# Reading an Antibody Interface on CbpA, One Mutation at a Time

The target is CbpA, a bacterial DnaJ-class molecular chaperone; proteins of this family work alongside Hsp70 chaperones. The binder is an antibody Fv, with a heavy chain (H:) and a light chain (L:). Residues without a prefix belong to the target, and numbering simply runs along each chain shown.

Target, CbpA: MELKDYYAIMGVKPTDDLKTIKTAYRRLARKYHPDVSKEPDAEARFKEVAEAWEVLSDEQRRADKC

Starting binder, heavy and light chains: VH: QVQLVQSGAEVKKPGSSVKVSCKASGGIFEDYTISWVRQAPGQGLEWMGWIIVMLDITNYAQKFQGRVIITADESSNTAYMELNSLKSEDTAVYYCAKGYNGGFGRRGYPASNYFDIWGQGTMVTVSS VL: DIVLTQTPLSLPVSLGDQASISCRSSQSLLDDIGYNLLHWYLQKPGQSPKLLIYKASYRASGVPDRFSGSGSGTDFTLKISRVEAEDLGVYFCSQTLTSRSITFGAGTKLELK

Co-folded model of the target and the binder:
Amino acid sequence: MELKDYYAIMGVKPTDDLKTIKTAYRRLARKYHPDVSKEPDAEARFKEVAEAWEVLSDEQRRADKC
Amino acid sequence: QVQLVQSGAEVKKPGSSVKVSCKASGGIFEDYTISWVRQAPGQGLEWMGWIIVMLDITNYAQKFQGRVIITADESSNTAYMELNSLKSEDTAVYYCAKGYNGGFGRRGYPASNYFDIWGQGTMVTVSS
Amino acid sequence: DIVLTQTPLSLPVSLGDQASISCRSSQSLLDDIGYNLLHWYLQKPGQSPKLLIYKASYRASGVPDRFSGSGSGTDFTLKISRVEAEDLGVYFCSQTLTSRSITFGAGTKLELK
């Protein structure tokens, strides 16, 4: 999956800062977390959002070090 | 290196409450899942619940549901466990322990809930 | 709740012995991607538990290679190839198959004869 696909999953832009991406993650993850969500596809959506966050947060943290 | 440092020992009367703190240093606190585990004298380990710090989502063991409140304060890198309506059988050492706040990403699901770093423990004694 | 049964509860050894500790689960601990969510901890006297083995067979950082974990599904084993003095204490298995119920075995005390 390409990085631009992860940005789309999170509903954010590649130019957004880590704080903005984190805010999107919190909102989506809370919506779909299997322990709290009533959405029919919560687990699948949560997996998708969590993967996107893991990849995007790693890319931003690496870029900040450079 | 990550450390978890807990508040000091407490002596409580039956019916009261206790609130134990767990301060994290090193690492990124919001990435953690913080669990609370207790050990009565001469006994084994009993999981009480956890918090996903980033999401402020908690789960409690059925035995403690309604008596335990687990919280986290990102500004102070501190998690808390409050146990209400104390009884003598609540006398134990209370540990906080961390895993990672992992979703289903490349690290798998459930998030890494094995406990790789533990606090030093807080003795809570409940007696009249 | 998933029950973990450890055997033996007490294991007297001499230094240099091989030791073997069993953990049996009341239900399979395989997750949907093939990992066994069974973990091993050592609690030395007067100390907090420390992680030794995660996901049945992966050694935690800094754990000597004399420790090995094995097993799948419901039956798991921790082996120590040559017991050293620093290995004495209580060993706990733990399972994390579901996020709502984490449980521990009763512990196995590894002690000198």
């Amino acid at each position: 999956m390409e990085l631009k696909d992860y940005y789309a999953i999170m509903g954010v832009k590649p130019t957004d800062d880590l704080k903005t991406i984190k805010t999107a993650y919190r909102r989506l993850a809370r919506k779909y977390h299997p322990d709290v969500s009533k959405e029919p596809d919560a687990e699948a959506r949560f997996k998708e959002v969590a993967e996107a966050w893991e990849v995007l947060s790693d890319e931003q943290r690496r870029a900040d070090k450079c | 290196q990550v450390q978890l440092v807990q508040s000091g020992a407490e002596v409580k009367k039956p019916g009261s409450s206790v609130k134990v703190s767990c301060k994290a240093s090193g690492g990124i606190f919001e990435d953690y899942t913080i669990s609370w585990v207790r050990q009565a004298p001469g006994q084994g380990l009993e999981w009480m619940g956890w918090i996903i710090v980033m999401l402020d989502i908690t789960n409690y063991a059925q035995k403690f549901q309604g008596r335990v409140i687990i919280t986290a304060d990102e500004s102070s890198n501190t998690a808390y466990m409050e146990l209400n309506s104390l009884k003598s059988e609540d006398t134990a050492v209370y540990y906080c322990a961390k895993g990672y706040n992992g979703g289903f990403g490349r690290r798998g699901y459930p998030a890494s809930n094995y406990f790789d770093i533990w606090g030093q423990g807080t003795m809570v004694t409940v007696s009249s | 709740d998933i029950v973990l049964t450890q055997t033996p509860l007490s294991l007297p050894v001499s230094l240099g012995d091989q030791a073997s500790i069993s953990c049996r689960s009341s239900q399979s601990l395989l997750d949907d991607i093939g990992y066994n969510l069974l973990h091993w901890y050592l609690q030395k006297p007067g100390q907090s538990p420390k992680l030794l083995i995660y996901k049945a067979s992966y050694r935690a950082s800094g754990v000597p290679d004399r420790f090995s974990g094995s097993g799948s599904g419901t039956d798991f084993t921790l082996k120590i190839s040559r017991v050293e003095a620093e290995d004495l204490g209580v060993y706990f298995c733990s399972q994390t198959l579901t996020s709502r119920s984490i449980t521990f075995g009763a512990g196995t005390k590894l002690e000198l004869k």

The structures are computed, and the verdicts reflect predicted interface quality, with no experiment behind them.

How does the starting design sit? It lies across helical residues from K22 to R61 and the loop H33 to V36. In CDR-H1, H:E30 pairs with K22 and H:D31 with R61, both as salt bridges. In CDR-H2, H:M54 and H:L55 pack around Y25 and R26, while H:I57 rests on R30, H33 and V36. In CDR-H3, H:F104 and H:Y109 meet F46, and H:R107 pairs with E54. From the light chain, L:R100 forms a salt bridge with D35. This design is the first current lead.

## 1. Positions H:30, H:102 and H:105

The mutant carries E to D at position H:30, G to R at position H:102 and G to Y at position H:105. H:E30 has its salt bridge with K22, H:G102 has no steady contact, and H:G105 only grazes A50, E51 and E54. Estimate whether the trio improves, impairs or maintains binding.

Result: Likely improves; the mutant is predicted better and becomes the current lead. H:D30 keeps the K22 salt bridge. H:R102 bonds to E54's backbone and to S57, and forms a salt bridge with D58, while H:Y105 packs on E51 and E54. A plausible reason is that a positive side chain suits this acidic stretch, though the three mutations are not separated.

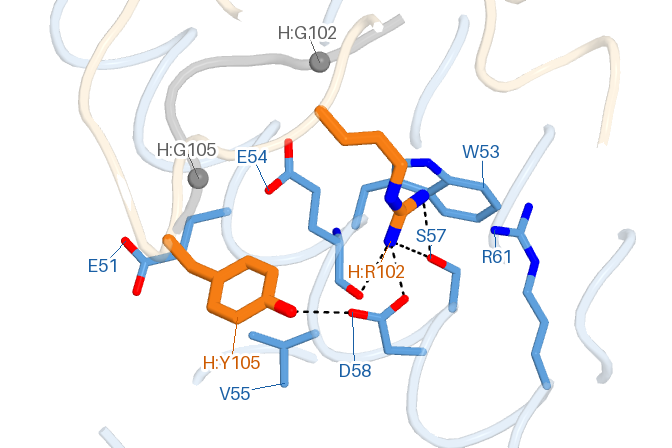
G to R at position H:102 and G to Y at position H:105 near target residues E51, E54, S57 and D58; old side chains gray, new ones orange, target blue. In every panel, a dashed line is a polar contact in that particular model; the text counts only contacts that most of the models share.

## 2. Positions H:31, H:104 and H:105

Next come D to Y at position H:31, F to Y at position H:104 and Y to N at position H:105. H:D31 holds a salt bridge with R61, H:F104 packs on F46, A50 and E54, and H:Y105 lies on E51 and E54. Label this mutant gain, loss or neutral with respect to binding.

Result: Loss, by prediction; it is worse, and the current lead stays. H:Y31 packs on W53 and R61 and hydrogen-bonds to R61, but H:Y104 and H:N105 make only slight contact, and H:R102 loses its hold on E54. Weaker packing in CDR-H3 probably contributes, but no single mutation can be blamed.

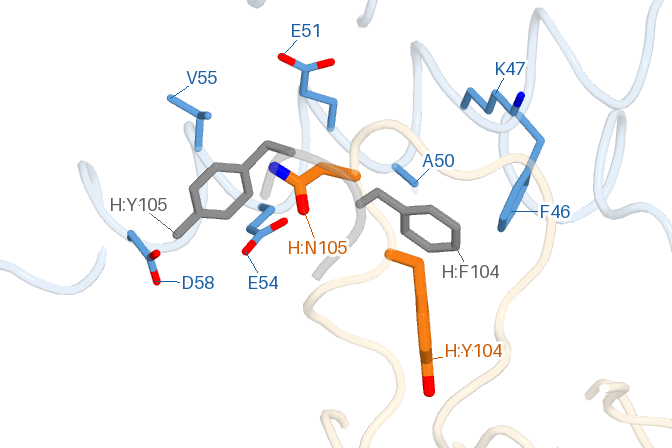
F to Y at position H:104 and Y to N at position H:105 near target residues F46, A50, E51 and E54.

## 3. Positions H:57, H:100 and H:112

Now take I to R at position H:57, Y to R at position H:100 and S to G at position H:112. H:I57 packs on H33; the other two touch nothing steadily. Hypothetically, would these make the binder worse or better at binding the target?

Result: Better, as modelled, and this mutant becomes the current lead. H:R57 still packs on H33 and adds a salt bridge with D35, whereas H:R100 and H:G112 remain without steady contact. The whole pose shifts, and H:Y105 now packs on F46 and A50. Opposite charges at H:57 and D35 may help, but the trio is untangled only if H:57 is tested alone.

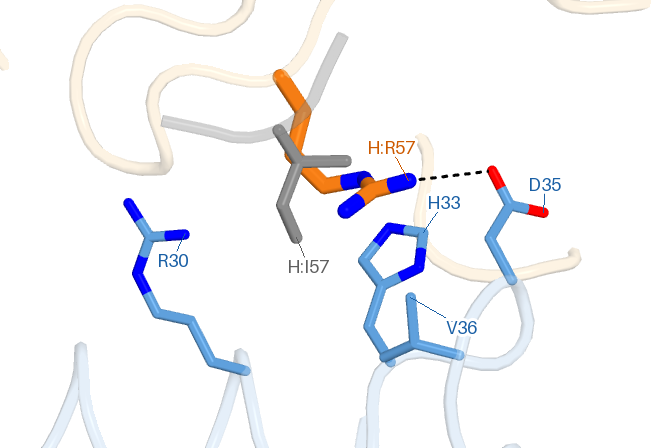
I to R at position H:57 near target residues H33 and D35.

## 4. Positions H:28, H:57 and H:106

Consider I to N at position H:28, R to W at position H:57 and R to N at position H:106. H:I28 packs on R61, H:R57 has H33 and the D35 salt bridge, and H:R106 lightly brushes E43. If all three went into the binder, would the complex be more or less stable?

Result: Less stable, and by a large predicted margin; the current lead stays. The mutant gets no trustworthy placement, so its new contacts cannot be read. Tryptophan cannot replace arginine's charge beside D35, which may matter, but the shares of the three mutations remain unknown.

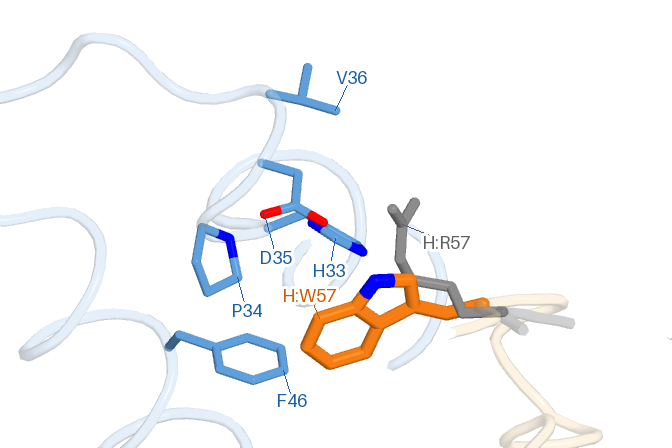
R to W at position H:57 near target residues H33 and D35.

## 5. Position H:57

What of a single mutation, R to I at position H:57? The arginine packs on H33 and pairs with D35. Good idea or bad idea for binding?

Result: Bad idea; predicted binding drops, though not drastically, and the current lead stays. H:I57 still packs on H33 but has no salt bridge. H:N59 picks up a hydrogen bond to D35, while H:Y109 loses its own. The likely reason is the missing positive charge opposite D35, and here the mutation stands alone.

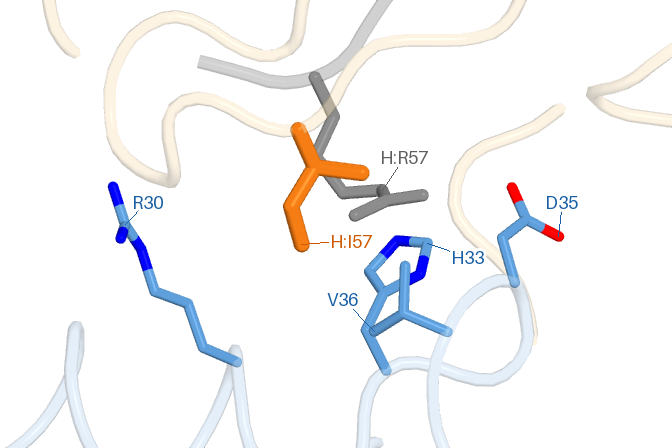
R to I at position H:57 near target residues H33 and D35.

## 6. Position H:106

Try R to Y at position H:106, in CDR-H3, where the arginine makes only faint contact with E43. Estimate whether this improves, impairs or maintains binding.

Result: Likely impairs, with a large predicted loss; the current lead stays. No dependable pose emerges. So slight a contact does not explain so large a drop, and the cause stays open.

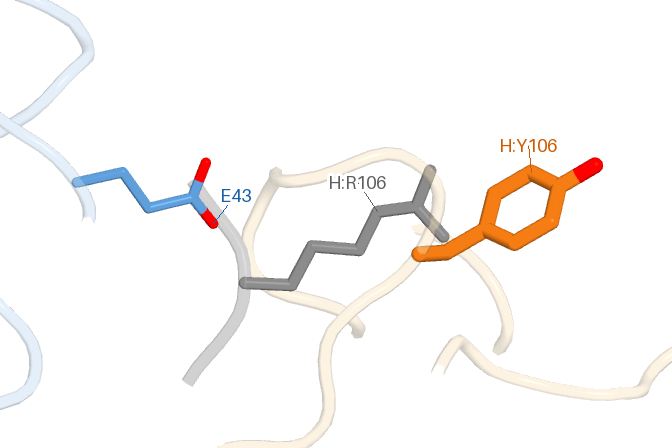
R to Y at position H:106 near target residue E43, with the mutant laid onto the earlier pose.

## 7. Positions H:55, H:103 and H:104

Here are L to D at position H:55, G to A at position H:103 and F to A at position H:104. H:L55 packs on Y25, A29 and F46; H:G103 gives a backbone hydrogen bond to E54; H:F104 comes only marginally near K47. Gain, loss or neutral?

Result: Loss, and a large one by prediction; the current lead stays. The mutant's position on the target is unreliable. A charged aspartate is a poor match for the greasy surroundings of H:55, which may be part of the story, but the mutations were tested only together.

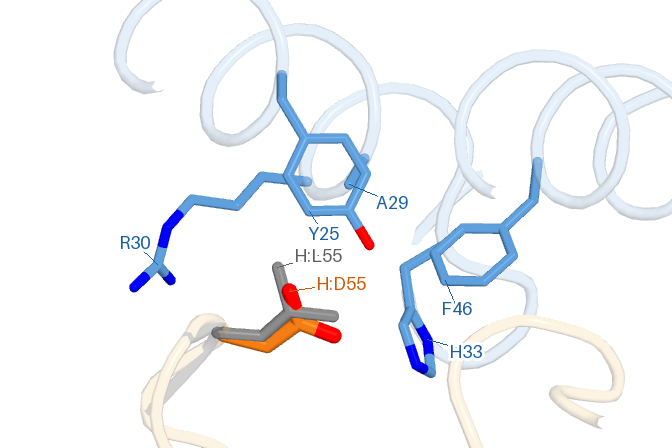
L to D at position H:55 near target residues Y25, A29 and F46, with the mutant laid onto the earlier pose.

## 8. Position H:105

Swap Y to R at position H:105. The tyrosine packs on F46 and A50 and hydrogen-bonds to E54. Hypothetically, does the binder get worse or better?

Result: Worse, by a wide predicted margin; the current lead stays. No clear pose survives. Arginine could in principle attract E54, but it lacks the aromatic ring that meets F46, and that is the likelier reason for the loss.

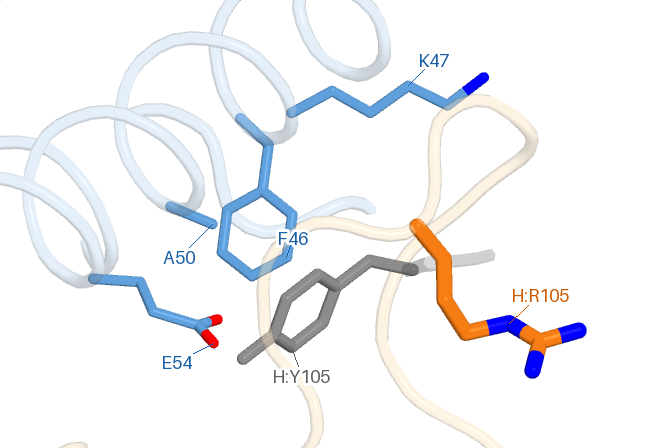
Y to R at position H:105 near target residues F46, A50 and E54.

## 9. Position H:102

Now R to N at position H:102. The arginine packs on E54, bonds to its backbone and forms a salt bridge with D58. Is the complex more or less stable with asparagine?

Result: Less stable, with a large predicted drop; the current lead stays. The modelled placement cannot be trusted. Asparagine is shorter and uncharged, so it probably cannot replace the arginine among these acids.

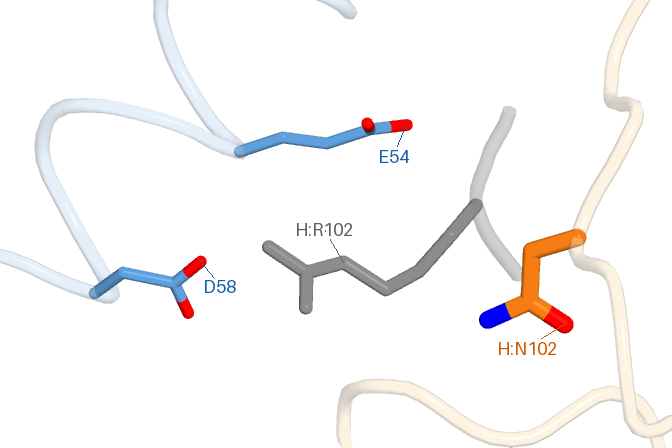
R to N at position H:102 near target residues E54 and D58, with the mutant laid onto the earlier pose.

## 10. Position H:30

Return to CDR-H1 for D to S at position H:30. The aspartate has a salt bridge with K22. Good idea or bad?

Result: Good idea; predicted affinity rises, and the mutant becomes the current lead. H:S30 keeps touch with K22 through a hydrogen bond. Some contacts elsewhere disappear, including one from H:R102 to E54's backbone. The listed contacts do not explain this gain.

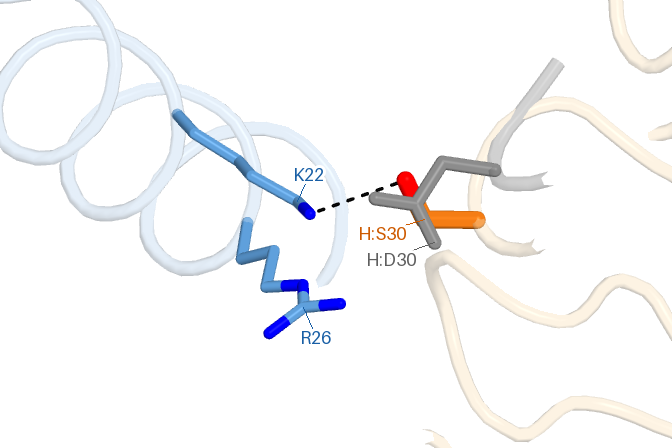
D to S at position H:30 near target residue K22.

## 11. Position H:108

Take G to N at position H:108, where the glycine's backbone hydrogen-bonds to H33. Estimate the effect: improves, impairs or maintains?

Result: Likely impairs, and heavily, by prediction; the current lead stays. H:N108 has no steady contact, and nearby H:Y105 loses F46 while H:Y109 loses H33. Perhaps the loop has no room for a side chain here.

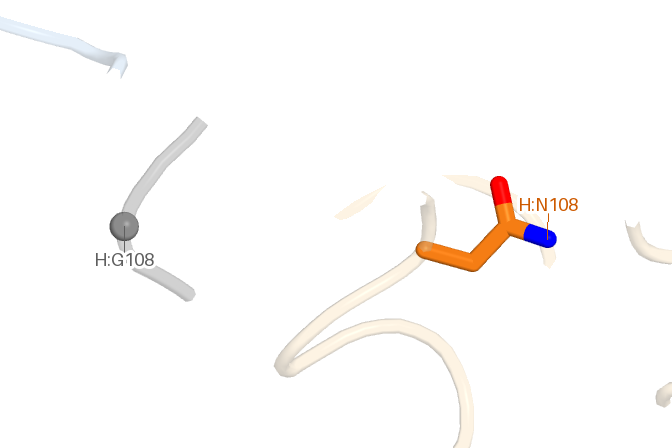
G to N at position H:108, with the old binder laid onto the new pose; no target residue is close enough to be drawn.

## 12. Positions H:54, H:57 and H:109

This mutant has M to L at position H:54, R to T at position H:57 and Y to R at position H:109. H:M54 packs among K22, Y25, R26 and W53; H:R57 has H33 and D35; H:Y109 packs on both and hydrogen-bonds to D35. Gain, loss or neutral?

Result: Loss, again large in the prediction; the current lead stays. The pose is too uncertain to show replacement contacts. Threonine removes the charge facing D35, a likely cost, but the other two mutations could matter as much.

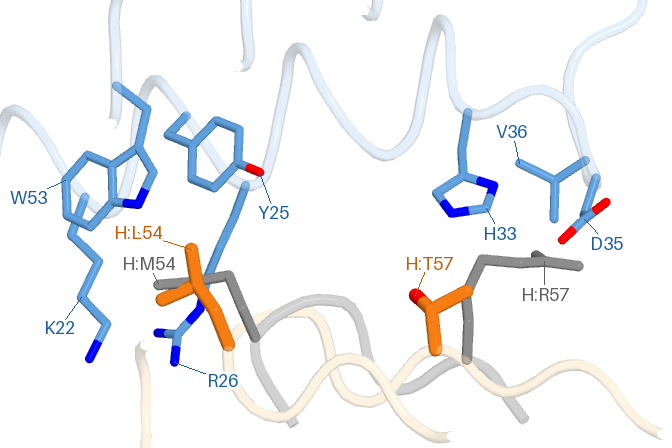
M to L at position H:54 and R to T at position H:57 near target residues Y25, R26, W53, H33 and D35.

## 13. Positions H:55, H:106 and H:109

Combine L to W at position H:55, R to Y at position H:106 and Y to R at position H:109. H:L55 packs on A29 and F46, H:R106 skims E43, and H:Y109 has its contacts with H33 and D35. Worse or better?

Result: Worse, and far worse as computed; the current lead stays. No new contacts can be read with confidence. The H:106 mutation was already very costly alone in an earlier lead, so it may suffice here; the other two remain unjudged.

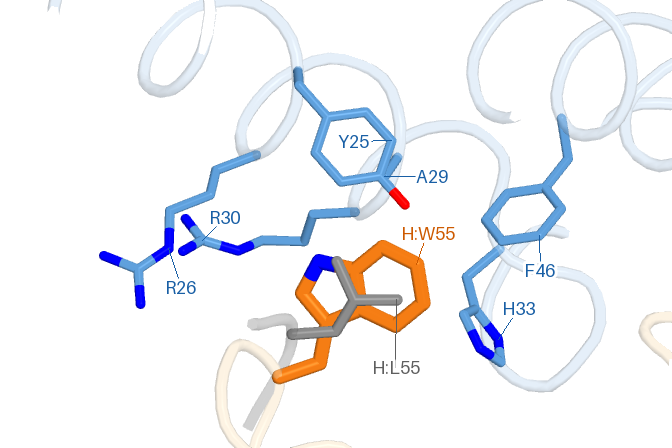
L to W at position H:55 near target residues A29 and F46.

## 14. Positions H:102, H:105 and H:108

Put in R to S at position H:102, Y to L at position H:105 and G to T at position H:108. H:R102 forms salt bridges with E54 and D58, H:Y105 packs on F46 and A50, and H:G108 has its backbone bond to H33. More or less stable?

Result: Less stable, by a large predicted margin; the current lead stays. The model settles on no firm pose. Serine lacks arginine's charge and leucine lacks tyrosine's ring, so both may hurt, but the shares cannot be divided.

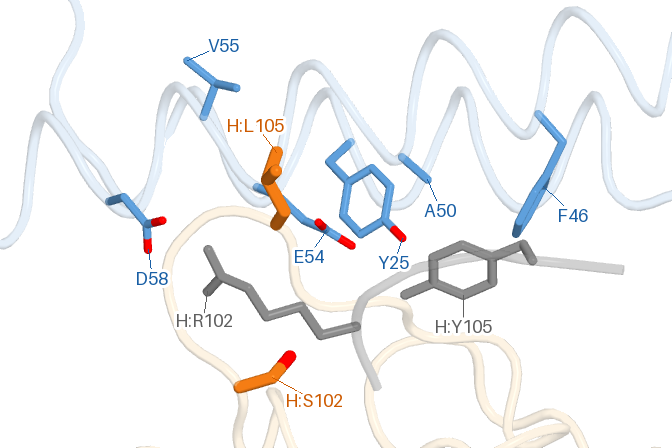
Y to L at position H:105 and R to S at position H:102 near target residues F46, A50, E54 and D58, with the mutant laid onto the earlier pose.

## 15. Positions H:55, H:57 and H:105

Finally, L to I at position H:55, R to I at position H:57 and Y to G at position H:105. H:L55 packs on A29 and F46, H:R57 on H33 with its D35 salt bridge, and H:Y105 on F46 and A50. Good idea or bad idea?

Result: Bad idea; predicted binding falls sharply, and the current lead stays. The pose shifts. H:I55 packs on A29 and R30, H:I57 on R30 and H33, and H:G105 merely grazes E51. Losing both the charge near D35 and the ring near F46 probably hurts, though the mutations came together.

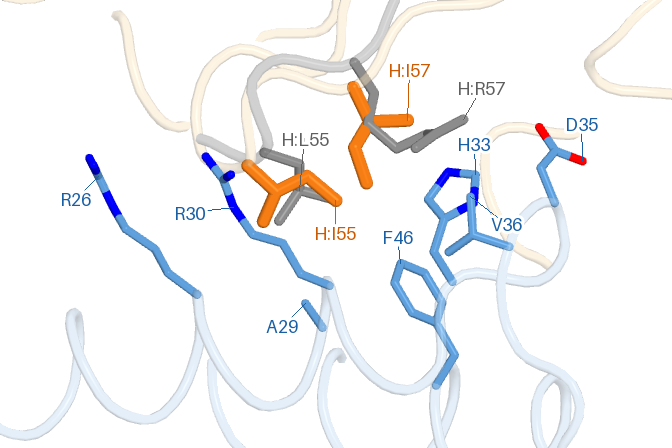
L to I at position H:55 and R to I at position H:57 near target residues A29, R30, H33, D35 and F46.

## The design that stands at the end

The best design is the mutant from trial 10, predicted to be far better than the start, with moderate confidence in its interface. It differs by S at H:30, R at H:57, H:100 and H:102, Y at H:105 and G at H:112.

Final binder, heavy and light chains: VH: QVQLVQSGAEVKKPGSSVKVSCKASGGIFSDYTISWVRQAPGQGLEWMGWIIVMLDRTNYAQKFQGRVIITADESSNTAYMELNSLKSEDTAVYYCAKGRNRGFYRRGYPAGNYFDIWGQGTMVTVSS VL: DIVLTQTPLSLPVSLGDQASISCRSSQSLLDDIGYNLLHWYLQKPGQSPKLLIYKASYRASGVPDRFSGSGSGTDFTLKISRVEAEDLGVYFCSQTLTSRSITFGAGTKLELK

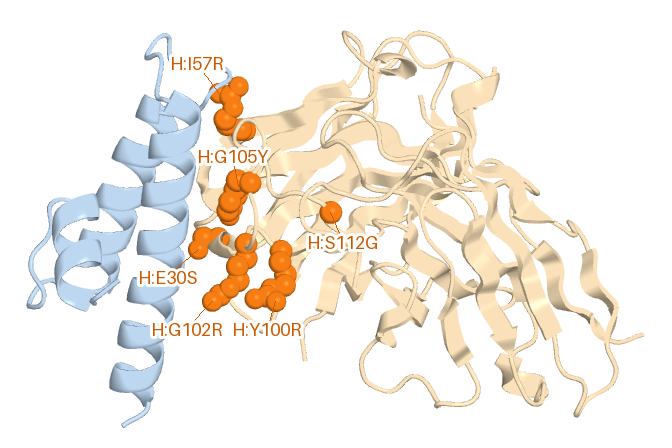
The whole final complex, target pale blue and binder pale orange, with side chains that differ from the start as orange spheres.

## What this target wants from a binder

The predictions favor positive charge where the target is acidic. Arginine at H:102 suits E54 and D58, and asparagine alone costs heavily. Arginine at H:57 suits D35, and isoleucine alone is worse; tryptophan and threonine appear only in failing combinations.

Near F46 and A50, they favor an aromatic side chain at H:105. Arginine alone fares far worse, and asparagine, leucine and glycine appear only in losing groups. Glycine is favored at H:108, where asparagine alone is very costly. Arginine is best kept at H:106 rather than tyrosine, for reasons the contacts do not reveal. Opposite K22, serine at H:30 is preferred to aspartate, so a salt bridge is not automatically the better choice.

Other advice is more tentative. Keeping M at H:54, L at H:55 and Y at H:109 is prudent, since every mutant changing them is predicted far worse, but none was changed alone. The value of R at H:100 and G at H:112 is likewise unproven. What to avoid, then, is giving up charge beside E54, D58 and D35, giving up the ring beside F46, or adding a side chain at H:108.